# Substitutions in a nanobody against a DUF2750 protein

The target was a DUF2750 domain-containing protein from Photobacterium.

Target sequence: MTKLTADIQANKALFVTETQATNVVWSLRNEEGDWLSVASSEFEDSEVMPFWSNEADAKVQCADEWSEFQPSELPLDIFLEDWMITLVEDGVLVGLNWNESLEGAELEPSDVAKLYL

Starting nanobody, numbered sequentially along the chain: EVQLLESGGGLVQPGGSLRLSCAASGFINELYRLSWVRQAPGKGPEWVSGIDLLDGGTYYARSVEGRFTISRDNSKNTLYLQMNSLRAEDTAVYYCAKSMSLFSKSSPRRFDHRGQGTLVTVSS

Modelled complex:
């Protein structure tokens, strides 16, 4: 039931549209309370924290090596304001609406808010 | 810049109780976790307990489960550890720590900050 496709730019645009409508963002969290991060496929020695614009698309990822994770939400305003600042400081990139093949945009956190202008 | 200051340590008899405090100054948001870590003489650091700042979830090492309680007051800048039924093996310097709550299979965690610590001695 994923709306995500191989069209990475469309998936990124969907992220903005859906989060503006719901005011929530989703990522993956385990039972110990840790949020998932993965090595960047585009930048050596960088970590990426992936986010999805709806629960169902995040849930698709909770299989195989990530089966210990479940979708968890946070408010859009906290995501854009508090979390983006923290991720900049720690050098962590942001993944937006990665598809089932884990393909998708990787952005500097400082560039994420620009998508909502 | 976050600064962490532990207090409340001291000498206590086995079976006794003690409450540790951690005053945090500076900006801390919901992506971080606040934790208590202890280091006994001649041993490496041991994670004791943590509290998640987004949803308030609390987590404990098995060695302290049922005896210790982590909490945060309404100001959200003060972390507590209530230690009950203390044992000699709980003797350690206790540190308050801040870290990002991220799990990565490809990288070790690198985001810990700790205070100077407070000594807890459990002895007859």
């Amino acid at each position: 039931m994923t709306k995500l496709t191989a069209d990475i730019q469309a998936n990124k645009a969907l992220f903005v549209t859906e989060t503006q409508a719901t005011n929530v963002v989703w990522s993956l969290r385990n039972e110990e309370g840790d949020w998932l991060s993965v090595a960047s496929s585009e930048f050596e020695d960088s970590e990426v924290m992936p986010f999805w614009s709806n629960e169902a698309d995040a849930k698709v990822q909770c299989a195989d090596e990530w089966s210990e994770f479940q979708p968890s939400e946070l408010p859009l305003d906290i995501f854009l304001e508090d979390w983006m600042i923290t991720l900049v400081e720690d050098g962590v990139l942001v993944g937006l609406n990665w598809n089932e093949s884990l393909e998708g945009a990787e952005l500097e956190p400082s560039d994420v808010a620009k998508l909502y202008l | 810049e976050v600064q962490l200051l532990e207090s409340g340590g001291g000498l206590v008899q086995p079976g006794g109780s003690l409450r540790l405090s951690c005053a945090a100054s500076g900006f801390i948001n919901e992506l971080y976790r606040l934790s208590w870590v202890r280091q006994a003489p001649g041993k490496g650091p041991e994670w004791v307990s943590g509290i998640d700042l987004l949803d308030g979830g609390t987590y404990y090492a098995r060695s302290v489960e049922g005896r210790f309680t982590i909490s945060r007051d309404n100001s959200k800048n003060t972390l507590y550890l209530q230690m009950n039924s203390l044992r000699a093996e709980d003797t350690a310097v206790y540190y308050c720590a801040k870290s990002m709550s991220l799990f990565s299979k490809s990288s070790p965690r690198r985001f810990d900050h700790r205070g100077q610590g407070t000594l807890v001695t459990v002895s007859s």

Binding was never measured, and all structures and effects described here came from a model that predicts protein structure.

## CDR1 and the CDR3 backbone

The first mutant changed the binder's phenylalanine 27 to asparagine and leucine 31 to glutamine. Predicted affinity fell relative to the starting design. Phe27 had made no lasting contact, but Leu31 had rested against Trp83, Thr86 and Leu87 on a helical part of the target. A polar amide probably suited that largely nonpolar patch poorly, although the mutant could not be placed reliably and neither substitution was tested alone.

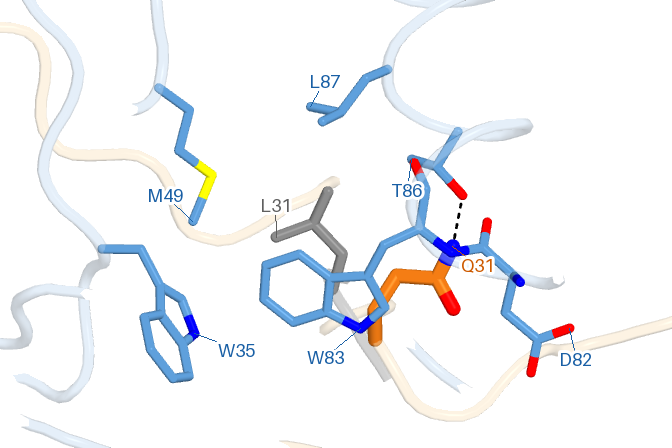
Binder leucine 31 (gray) to glutamine (orange), with target residues including Trp83, Thr86 and Leu87 in blue. In every panel, a dashed line is a polar contact in that particular model; some don't hold up in repeat predictions, and the text doesn't count them.

Changing serine 101 to proline in CDR3 of the starting design gave a large predicted gain, and this became the best design so far. Both residues formed a backbone hydrogen bond with Trp35 in a target strand. Proline restricts backbone rotation, so it may have held the loop in a shape suited to that pairing. Packing also shifted nearby: binder Leu102, for example, gained target Ser37 and lost Met49, while target Leu87 exchanged binder Leu31 for Met100.

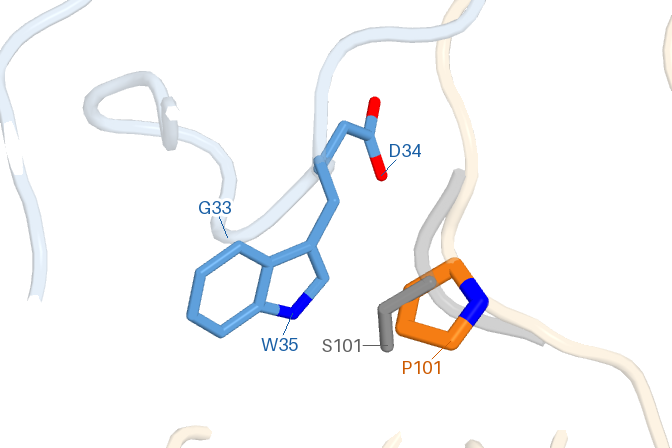
Serine 101 to proline, beside target Gly33, Asp34 and Trp35.

With Pro101 retained, tyrosine 32 to phenylalanine came out behind in the prediction. The ring still lay against target Thr86, but the hydrogen bond to target Glu89 disappeared with the hydroxyl group, which suggested that this bond was useful.

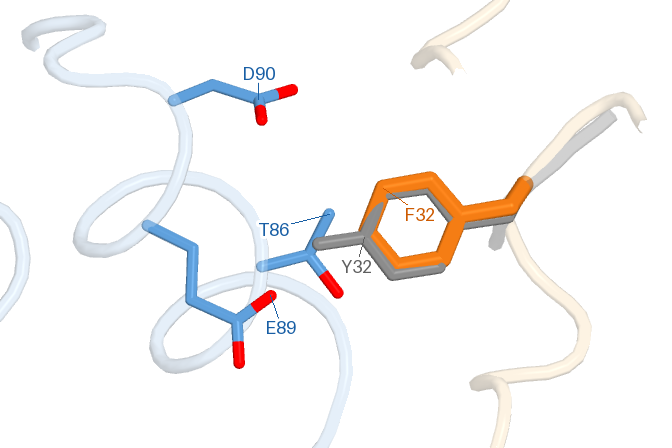
Tyrosine 32 to phenylalanine, near target Thr86, Glu89 and Asp90.

## Side chains facing the target's strands and helices

When leucine 54 to valine was combined with phenylalanine 103 to arginine, computed binding went down. The shorter Val54 lost a glancing contact with target Trp35. Arg103 kept the backbone pairing and formed salt bridges with target Glu32, Asp34 and Glu68, while binder Asp55 lost its bridge to target Arg29 and binder Ser106 its hydrogen bond to target Glu47. Exposed salt bridges often barely repay the cost of displacing water, which may be why the new ones did not compensate.

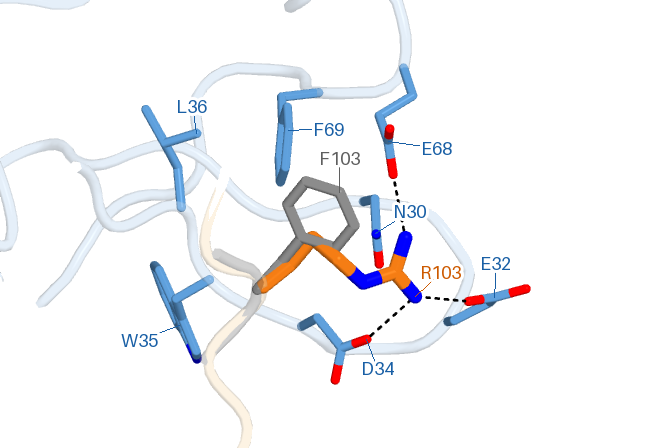
Phenylalanine 103 to arginine, among target Glu32, Asp34, Glu68 and Phe69.

Tyrosine 32 to aspartate brought a predicted loss. Aspartate kept neither the packing on target Thr86 nor the bond to Glu89, and binder Met100 lost touch with target Asp90. Repulsion from these acidic target residues may have contributed, but both replacements at position 32 pointed to the value of tyrosine's hydroxyl-bearing ring.

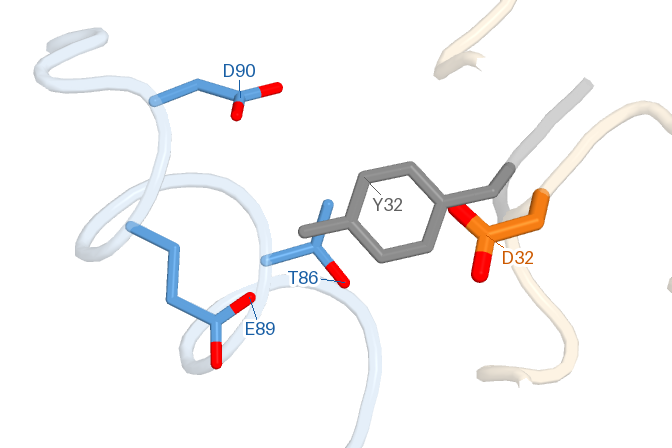
Tyrosine 32 to aspartate, with target Thr86, Glu89 and Asp90.

The next mutant carried leucine 54 to phenylalanine, leucine 102 to serine and phenylalanine 103 to tryptophan. Predicted affinity fell sharply, and no dependable binding arrangement emerged. Leu102 had fitted against target Trp35, Ser37 and Val92, and Phe103 against target Asp34 and Phe69. Serine could have left a nonpolar surface uncovered, or tryptophan could have crowded the loop, but the effects could not be separated.

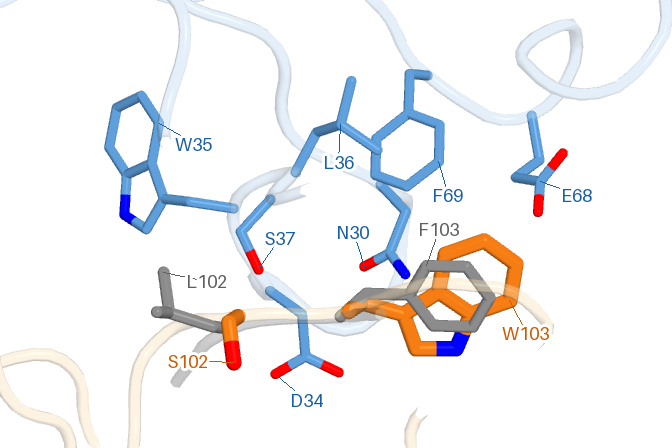
Phenylalanine 103 to tryptophan and leucine 102 to serine, near target Trp35, Ser37 and Phe69.

Serine 107 to glycine left computed binding essentially unchanged and was not kept. It removed a hydrogen bond to Glu47 in a target loop, so that bond appeared dispensable.

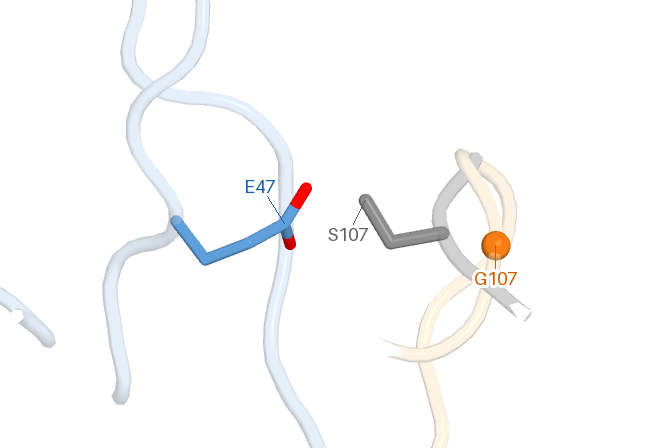
Serine 107 to glycine, beside target Glu47.

Together, leucine 31 to isoleucine, leucine 102 to valine and serine 107 to leucine came out behind the best design so far in the prediction. Ile31 preserved the contacts with target Trp83 and Thr86, and Leu107 leaned on target Glu47 without a hydrogen bond. Val102 touched target Ser37 but no longer reached Trp35 or Val92, and binder Phe103 lost a hydrogen bond to that serine. The shorter side chain at 102 was a plausible, though unisolated, cause.

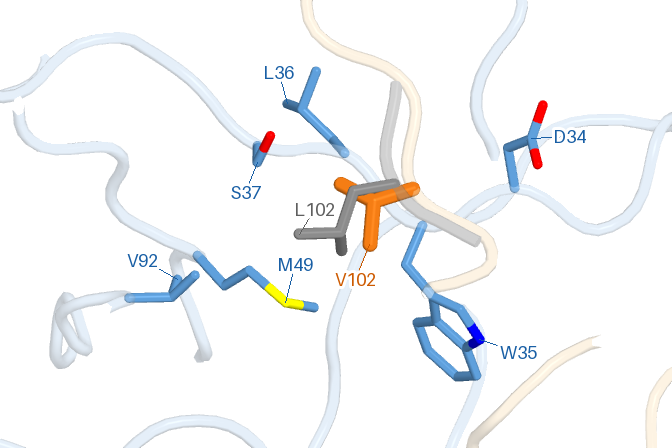
Leucine 102 to valine, with target Trp35, Ser37, Met49 and Val92.

## CDR2 and the surface around target Trp35

Arginine 33 to serine was paired with leucine 54 to phenylalanine, and predicted affinity rose. Both joined Pro101 in the best design so far. Ser33 gave up arginine's salt bridge to target Asp34 and its hydrogen bonds to the target backbone at Glu32 and Gly33. However, where Leu54 had only grazed the target, Phe54 settled against its Trp35, Leu74 and Trp83. Covering this hydrophobic patch with a larger ring seemed the likelier source of the gain, although binder Asn29 and Glu30 also made new contacts with target Asp82.

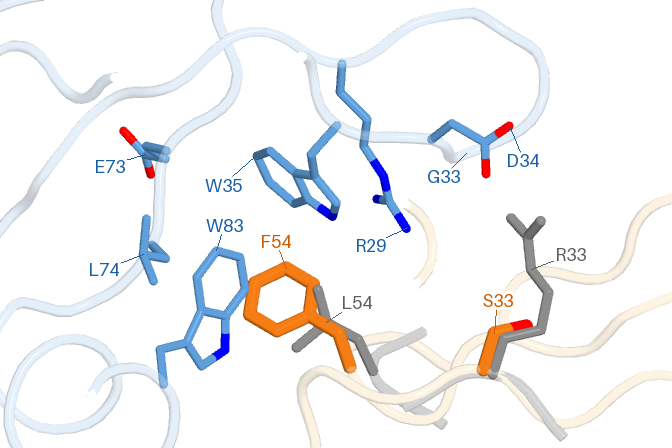
Leucine 54 to phenylalanine and arginine 33 to serine, near target Asp34, Trp35, Leu74 and Trp83.

On this background, aspartate 52 to glutamine with leucine 102 to methionine produced a large predicted loss. Neutral Gln52 still touched target Arg29 and bonded to the backbone of target Gly33, but the salt bridge to Arg29 was gone. Met102 retained target Ser37 and Val92 while losing Trp35 and Met49. The missing charge pair, the loss of leucine's branched shape, or both could have been responsible.

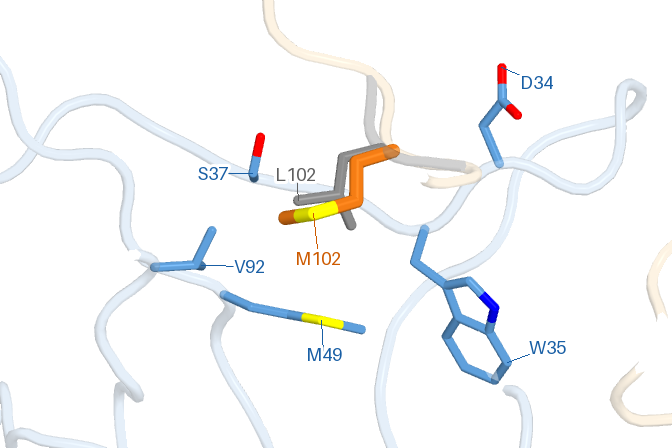
Leucine 102 to methionine, among target Trp35, Ser37, Met49 and Val92.

## The helical face around target Asp82, and the CDR3 loop

Glutamate 30 to serine came out about level in the prediction and was not carried forward. Ser30 kept the backbone hydrogen bond to target Asp82 and added side-chain bonds to target Asp82 and Trp83, while the backbone of binder Leu31 lost its bond to that aspartate. These changes may have offset one another.

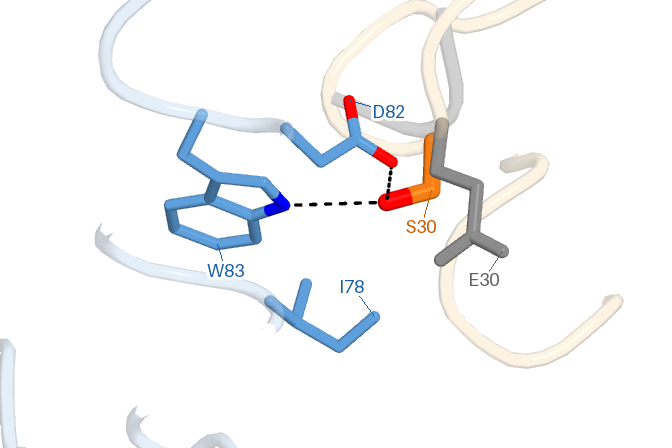
Glutamate 30 to serine, beside target Ile78, Asp82 and Trp83.

With methionine 100 to leucine, computed binding went down. Methionine had spanned target Thr86 and Asp90, whereas leucine touched only Asp90, and binder Glu30 also lost its contacts with target Asp82. The longer, more flexible methionine probably followed this surface better.

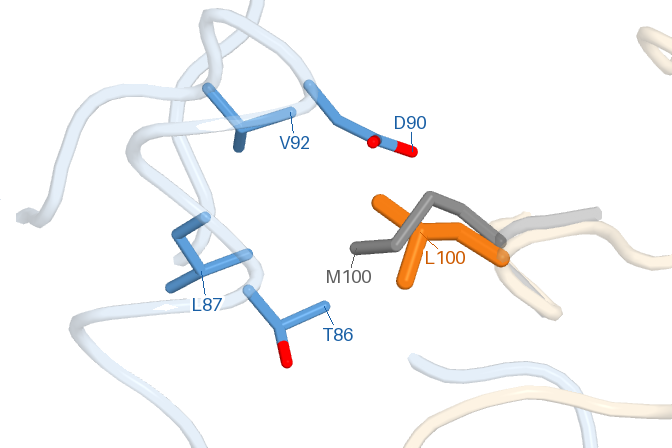
Methionine 100 to leucine, with target Thr86, Leu87, Asp90 and Val92.

A mutant combining leucine 31 to phenylalanine, proline 101 to leucine and serine 107 to alanine came out far behind in the prediction. Its position on the target was too uncertain for contacts to be read. Phenylalanine may have been too bulky for the site at target Trp83, Thr86 and Leu87, and removing proline may have loosened CDR3. Ala107 was a weaker suspect, since glycine had been tolerated there.

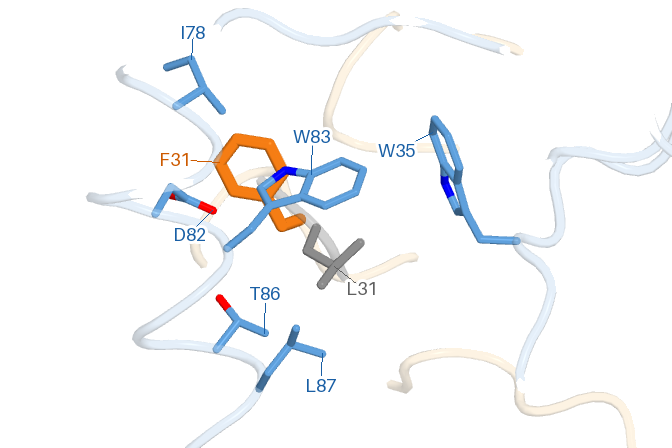
Leucine 31 to phenylalanine, superimposed on the earlier design's pose near target Trp83, Thr86 and Leu87.

Glutamate 30 to serine, serine 33 to arginine and serine 107 to arginine were then introduced together. Computed binding went up, making this the best design so far. Ser30 again bonded to target Asp82 and Trp83, Arg33 recovered its salt bridge to target Asp34 and its bond to the backbone of target Glu32, and Arg107 only brushed target Asp45 and Glu47. Because Ser30 alone had made little difference, positive charge near these acidic residues was a reasonable explanation, though neither arginine was tested separately.

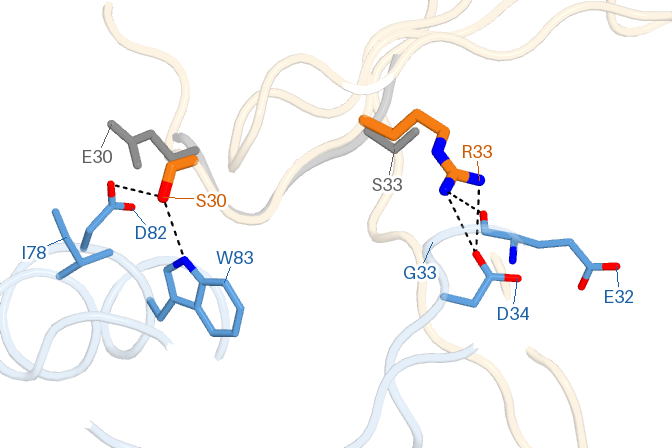
Glutamate 30 to serine and serine 33 to arginine, with target Glu32, Asp34, Asp82 and Trp83.

From that design, asparagine 29 to serine, leucine 53 to isoleucine and phenylalanine 103 to alanine left predicted affinity about the same, and they were not kept. Ser29 hydrogen-bonded to target Asp82 and Thr86, and position 53 had no stable contact before or after. Ala103 kept the backbone bond to target Trp35 and still touched Phe69, but lost the bonds to Ser37. Binder Tyr32 also lost target Glu89, and binder Leu102 lost target Met49 and Val92. The contacts did not explain why these losses cost so little.

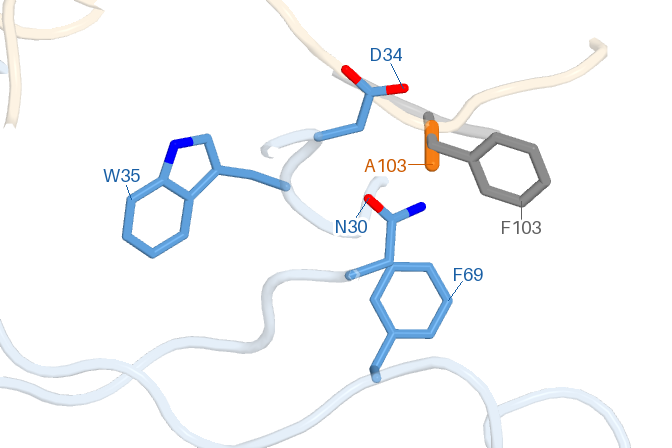
Phenylalanine 103 to alanine, near target Asp34, Trp35 and Phe69.

## The whole interface

The best design overall carried glutamate 30 to serine, leucine 54 to phenylalanine, serine 101 to proline and serine 107 to arginine, with the original Arg33 restored. It came out far ahead of the starting nanobody in the prediction, and its interface was modelled with confidence.

Final sequence: EVQLLESGGGLVQPGGSLRLSCAASGFINSLYRLSWVRQAPGKGPEWVSGIDLFDGGTYYARSVEGRFTISRDNSKNTLYLQMNSLRAEDTAVYYCAKSMPLFSKSRPRRFDHRGQGTLVTVSS

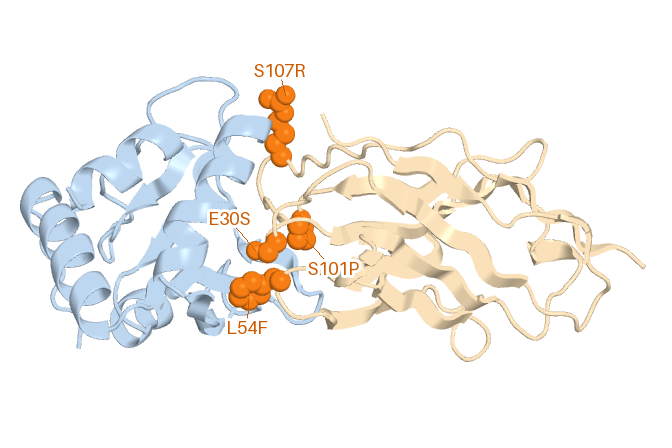
The final complex, with the target in pale blue, the binder in pale orange and side chains that differ from the start as orange spheres.

The predictions favored a binder whose CDR3 backbone paired with the target at Trp35, with proline at 101, the only substitution to give a gain by itself. Around it they favored closely fitted nonpolar side chains: Leu102 against target Trp35, Met49 and Val92, Phe54 against target Trp35, Leu74 and Trp83, and Leu31 and Met100 along the helical face. The preferred polar groups were the Tyr32 hydroxyl for target Glu89, acidic Asp52 and Asp55 for target Arg29, and probably Arg33 for target Asp34. Binder positions 30 and 107 were more permissive, and 103 accepted alanine in one combination.

The predictions argued against replacing Tyr32 with phenylalanine or aspartate, or Met100 with leucine. Less directly, through combined substitutions, they disfavored changing Leu31 or Leu102, neutralizing Asp52, and placing arginine or tryptophan at 103. Extra hydrogen bonds or salt bridges did not by themselves ensure a predicted gain.